An arginine juts from one helix of a type II toxin-antitoxin HicA family toxin from Nocardia, offering a binder a positive charge and a long flank to lie against. Here a nanobody is mutated against that site, each design building on the running best. Nothing is measured experimentally: the structures and binding effects are all computational predictions.

Target: MISEQPTRTILQELIRSGWSRKRQGKGSHSLWQCPTGQHSVTVPDGHTTIRAGVVRSIRKAVDGCSC

Starting nanobody: EVQLLESGGGEVQPGGSLRLSCAASGFTFSLAAMSWYRQAPGKQREWVSTINHIGGTDYAESVKGRFTISRDNAKNTLYLQMSSLRAEDTAVYYCAAARRGGSFYSLRQEGFYDYWGQGTLVTVKP

Computed backbone of the complex, before any changes:
Amino acid sequence: MISEQPTRTILQELIRSGWSRKRQGKGSHSLWQCPTGQHSVTVPDGHTTIRAGVVRSIRKAVDGCSC
Amino acid sequence: EVQLLESGGGEVQPGGSLRLSCAASGFTFSLAAMSWYRQAPGKQREWVSTINHIGGTDYAESVKGRFTISRDNAKNTLYLQMSSLRAEDTAVYYCAAARRGGSFYSLRQEGFYDYWGQGTLVTVKP
Repeated sequence: MISEQPTRTILQELIRSGWSRKRQGKGSHSLWQCPTGQHSVTVPDGHTTIRAGVVRSIRKAVDGCSC
Repeated sequence: EVQLLESGGGEVQPGGSLRLSCAASGFTFSLAAMSWYRQAPGKQREWVSTINHIGGTDYAESVKGRFTISRDNAKNTLYLQMSSLRAEDTAVYYCAAARRGGSFYSLRQEGFYDYWGQGTLVTVKP
């Protein structure tokens, strides 16, 4: 069952999967891109925790990237 | 036909070291995420370590700092260097492969893996 996670945990998952933060975002959200730049996901990295639904969406984006 | 063939298991004294190998064939190894699992007698199989297709690694807390996962894409081989072995590390160790990308969360789940080896036994003597 996907659950709410600390933001730092999700960011570490992204970094360790080769994703990086794009420098164009504003507010409490940032755009993150896969190693080739062909896939992206919006991450609420201005919050200390990320809700389960958003965690699921982020992990699903990583699971679907086999660039 | 896909094959994953583990080797390197055996008996070792507490504090000792072993290096496990998993020779892979029948799929594009360099695009695969690879993991080690282990199953002790009478227990459920548990995740040990993962290395993804770009070399990112993750470890179960119980083995962190003692085990090192690595891969050699030129030889289609996955490795697990085990050191500071303890009695609780006694288990059959399995190699697993996933052909698709995966988050480290998904890569801890047995159902994410497409292929499994037959296992190699590691016994740490009391």

Numbering runs sequentially along each chain, with no antibody scheme. The arginine is target R16, and the site also takes in R59, V62 and D63 on another helical stretch, along with both ends of the target chain. The nanobody meets it with its CDR2 and CDR3 loops.

The first design makes N52->H in CDR2, where the asparagine hydrogen-bonds to the backbone of target R16. It comes out behind in the prediction. The model cannot place the variant reliably, but a ring may be a poor substitute for the compact amide.

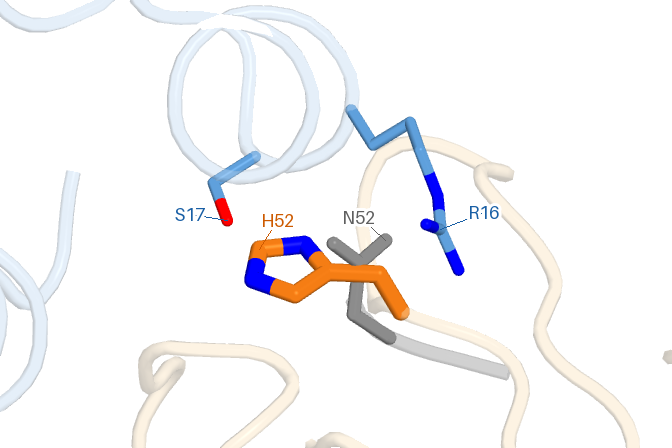
N52->H near target R16 and S17, with the old side chain gray, the new one orange and target residues blue. The close-ups each come from a single predicted structure, whose polar contacts are dashed; a bond that most other predictions lack is treated as absent in the text.

In CDR3, G102->S replaces a glycine that only grazes target S17, V62 and D63. The modelled interface deteriorates. No dependable pose emerges, so it is only a guess that the loop needs glycine's flexibility or small size.

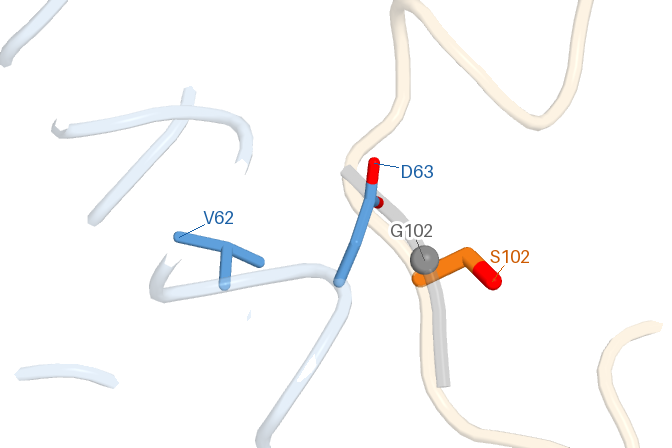
G102->S beside target V62 and D63.

Y105->E swaps out a CDR3 tyrosine that rests against target I2 and R59. By the model, this design is far less likely to bind. Its placement is uncertain, but glutamate plausibly cannot cover the nonpolar surface the ring did, even with an arginine nearby to attract it.

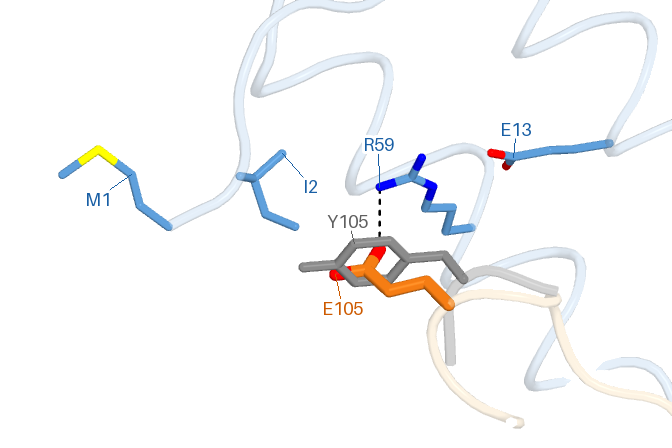
Y105->E with target M1, I2, E13 and R59.

G102->M puts a long, nonpolar side chain on the glycine skimming target S17, V62 and D63. The mutation is computed to be unfavorable, again without a trustworthy pose. Serine and methionine have little in common, which suggests that having a side chain here is itself the problem.

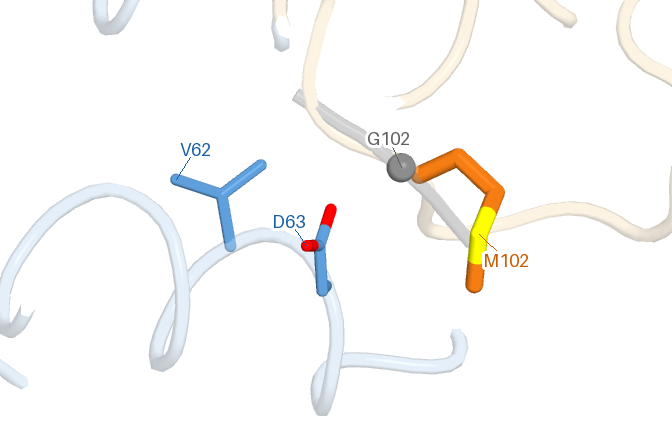
G102->M beside target V62 and D63.

N52->E and T57->Q change two CDR2 partners of target R16: the asparagine bonds to its backbone, and the threonine bonds to it through its own backbone. The pair falls far behind in the prediction. The fit around R16 may be disrupted, though there is no reliable pose and neither mutation can be singled out.

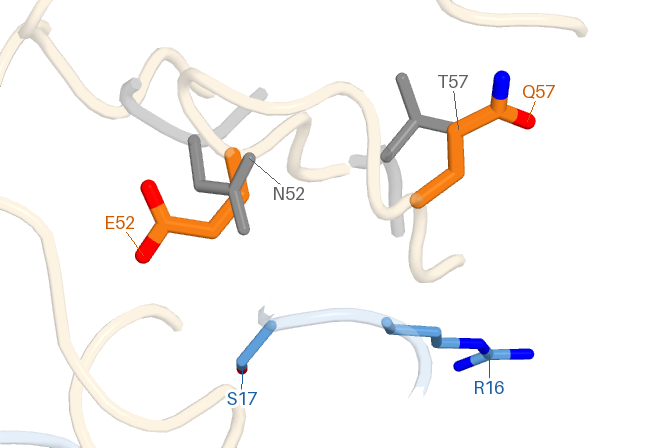
N52->E and T57->Q near target R16 and S17.

Next come G102->N and S103->H. While the glycine makes only glancing contact, the serine nestles against target R59 and V62 and hydrogen-bonds to D63 through both backbone and side chain. The modelled interface deteriorates sharply, leaving no convincing pose. Crowding is a reasonable inference, since both residues grow.

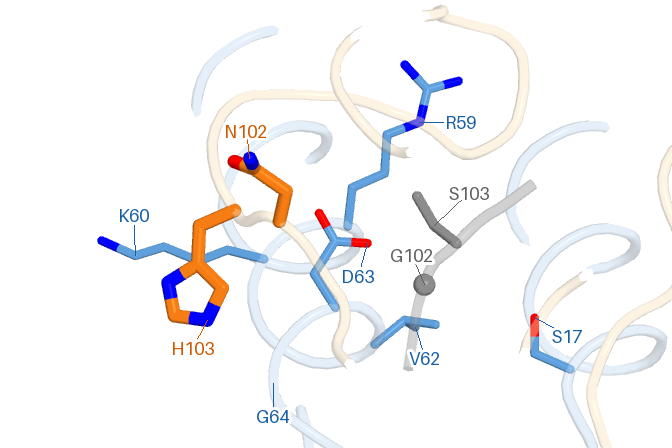
G102->N and S103->H laid onto the earlier pose, near target R59, V62 and D63.

L31->R changes a CDR1 leucine that has no consistent contact with the target. The modelled interface improves, making this the running best. R31 hydrogen-bonds to the backbone of target S66, and binder H53 now lies against target C67. Arginine's reach seems to bring the target's tail into the interface.

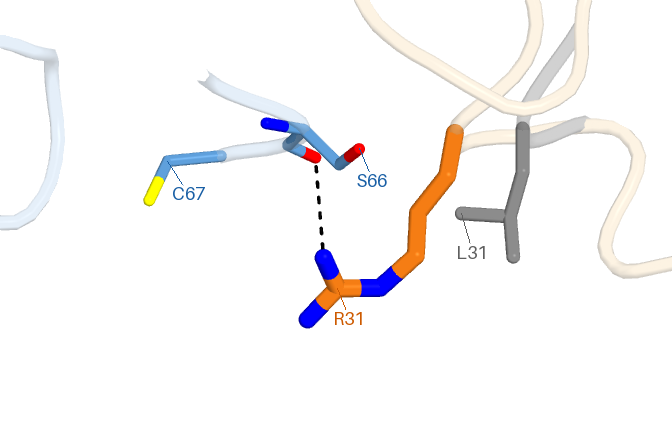
L31->R with target S66 and C67.

D58->Q neutralizes a CDR2 aspartate that began in a salt bridge with target R16 but now only brushes it. The result is less likely to bind, by the model. Glutamine also just brushes R16, and the tail contacts of binder R31 and H53 disappear. The negative charge may help even without a close pairing.

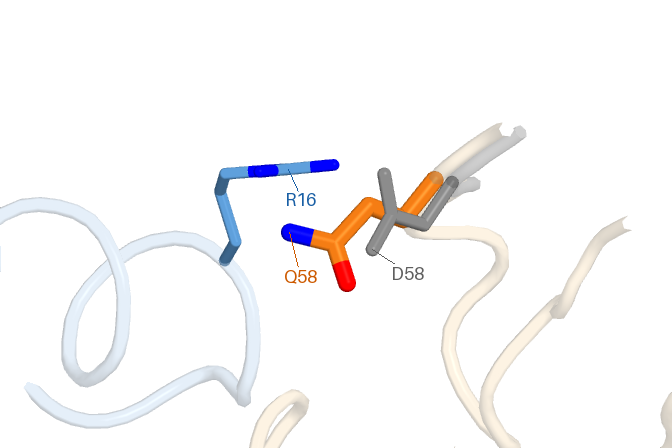
D58->Q near target R16.

S103->G removes the side chain that sits against target R59 and V62 and bonds to D63. It comes out behind in the prediction. Glycine keeps only the backbone bond to D63, while binder R31 and G101 lose their bonds to target S66 and C65. Serine apparently supplies both a snug fit and a useful hydroxyl.

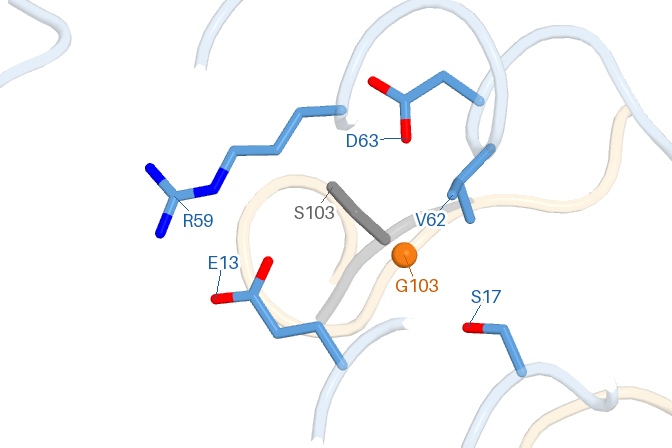
S103->G with target R59, V62 and D63.

F104->D and F112->R put charges in place of two CDR3 rings, which lean on target R16 and D63 respectively. The combination is computed to be strongly unfavorable. D104 forms a salt bridge with R16 and touches target E13, but R112 finds no lasting partner, and binder R31, H53 and G101 lose contacts with the tail. Those losses probably outweigh the new bridge.

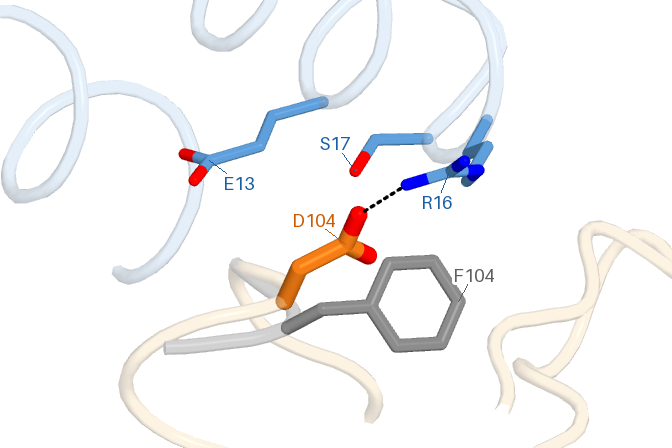
F104->D among target E13, R16 and S17.

G56->V and F104->W enlarge two neighbours of target R16, a CDR2 glycine that scarcely reaches it and the phenylalanine lying against it. This design comes out ahead in the prediction, and both mutations are kept. V56 and W104 each press on R16, and W104 also hydrogen-bonds to its backbone. Closer wrapping of the arginine seems to compensate for binder R31 and H53 letting go of the tail, though the credit cannot be divided between the mutations.

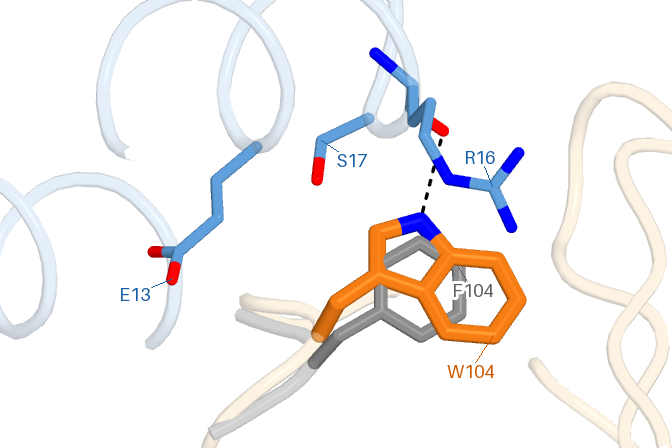
F104->W among target E13, R16 and S17.

D58->Q returns on this new background, where the aspartate still only grazes target R16. The modelled interface deteriorates greatly. Q58 has no stable contact, and although binder W104 gains target E13, both it and T57 lose their hydrogen bonds to R16. Perhaps the charge helps hold the arginine in position for its other partners.

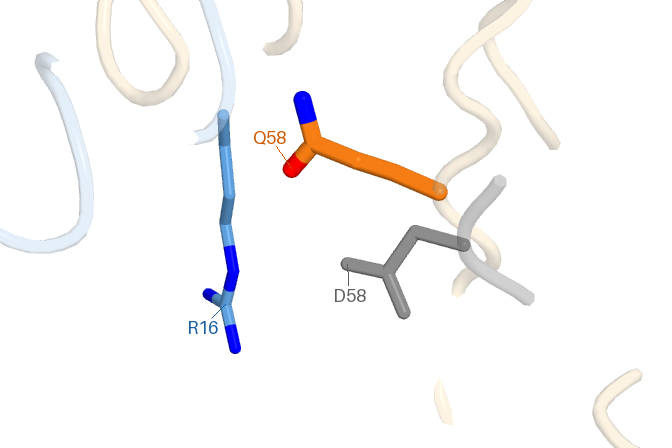
D58->Q beside target R16.

I54->R and F112->M alter a CDR2 isoleucine in light contact with target I15 through G18, and the ring resting on target D63. The model rates the design far less likely to bind and gives no firm pose to explain why. It is the second setback involving loss of the ring at 112, each time alongside another mutation.

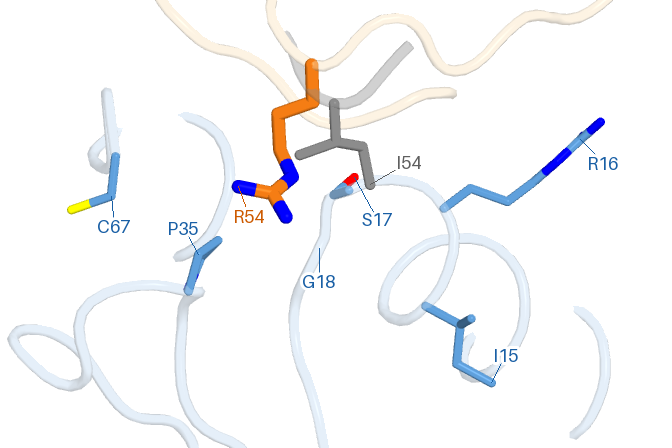
I54->R near target I15, R16, S17 and G18.

W104->D and Y105->F replace the tryptophan that covers and bonds to target R16, and the tyrosine lying on target R59. The prediction is essentially unchanged, so the running best stays. D104 contacts target E13 and forms a salt bridge with R16, while F105 rests on target I2 and R59. Charge pairing may stand in for the large ring at 104, and the hydroxyl at 105 looks dispensable.

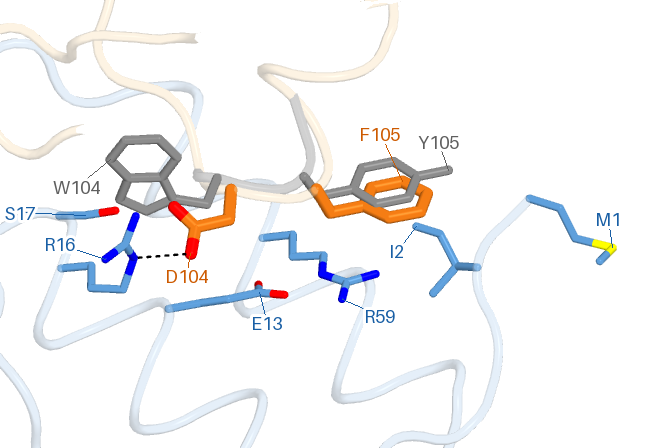
W104->D and Y105->F with target I2, E13, R16 and R59.

R100->Y and F112->W change a CDR3 arginine bonded to the backbone of target D63, and the phenylalanine against that same residue. Together they are computed to be favorable, and both carry forward. Y100 settles on target S66, W112 keeps the D63 contact, and binder W104 picks up target E13. Broader aromatic coverage may explain the gain, but neither mutation is tested alone.

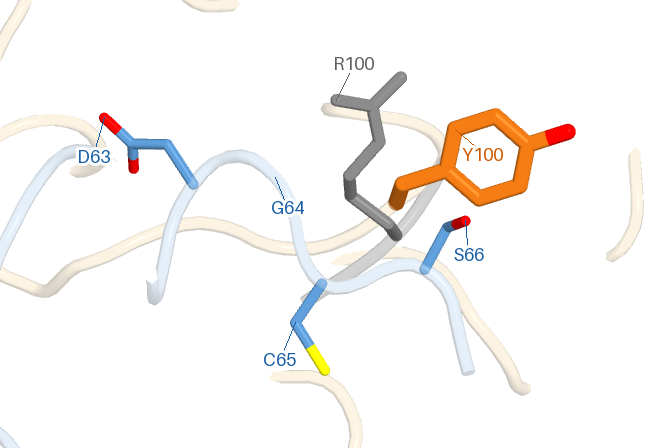
R100->Y beside target D63, G64, C65 and S66.

Y100->L and S103->K replace the tyrosine on target S66 and the serine tucked against target R59, V62 and D63. The design lands far behind in the prediction, with no credible pose. Lysine could in principle pair with D63, but may be too long for this spot, and losing the ring could also contribute.

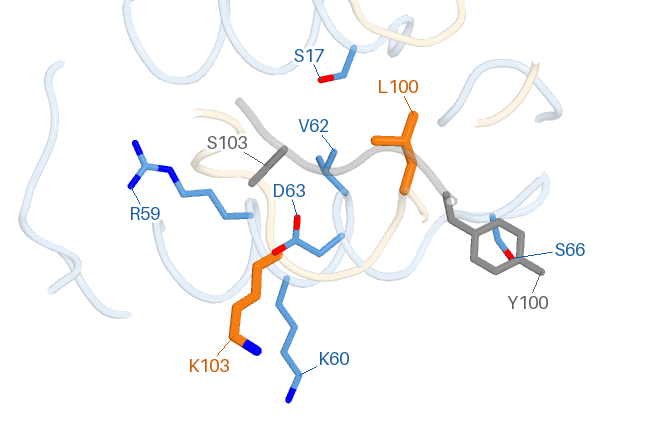
Y100->L and S103->K laid onto the earlier pose, near target R59, V62, D63 and S66.

H53->K changes a CDR2 histidine that makes only faint contact with target S17. The modelled interface improves, and the mutation is kept. K53 hydrogen-bonds to the backbone of target C65, probably because its long, flexible side chain can carry an amine out to the tail.

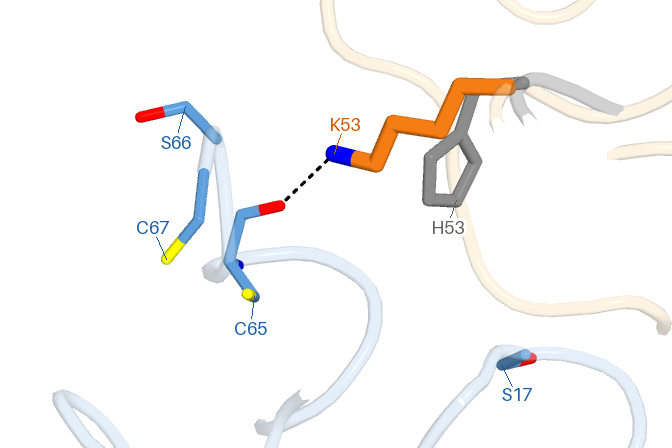
H53->K with target S17, C65, S66 and C67.

That design is the best overall, carrying L31->R, H53->K, G56->V, R100->Y, F104->W and F112->W. It comes out far ahead of the start in the prediction, with a confidently modelled interface.

Final nanobody: EVQLLESGGGEVQPGGSLRLSCAASGFTFSRAAMSWYRQAPGKQREWVSTINKIGVTDYAESVKGRFTISRDNAKNTLYLQMSSLRAEDTAVYYCAAARYGGSWYSLRQEGWYDYWGQGTLVTVKP

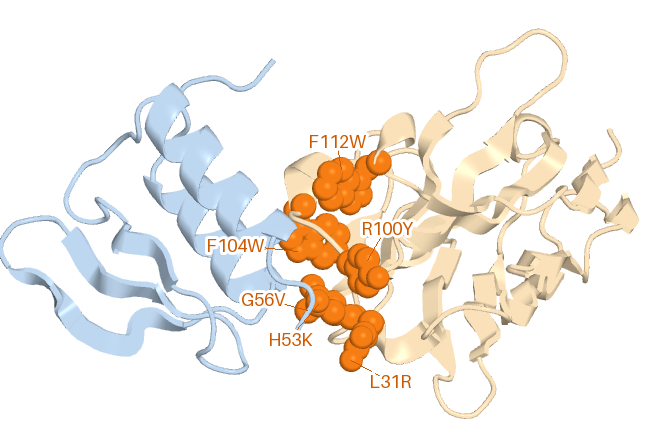
The final complex, with the target pale blue, the binder pale orange and side chains that differ from the start as orange spheres.

The predictions favor a binder that surrounds target R16. Binder N52 and T57 supply hydrogen bonds, V56 and W104 supply packing, and I54 lies on neighbouring target S17. Aspartate at 104 holds level when paired with F105, while D58 is preferred to glutamine despite its slight contact.

Around target R59, V62 and D63, they favor glycine at binder position 102 and serine at 103, with S106 adding another hydrogen bond to D63. Aromatic rings suit position 105, against target I2 and R59, and apparently 112, against D63. At the target's tail, a long hydrogen-bond donor at 53 and a ring at 100 fit well. Binder R31 helps when introduced, although its bond does not persist.

The changes to avoid, by the model, are adding a side chain at 102, shrinking or enlarging S103, replacing N52, neutralizing D58, and trading the rings at 105 or 112 for charges. The evidence on enlarging 103 and charging 112 comes only from paired mutations. Even on so charged a site, an opposite charge nearby does not ensure better predicted binding.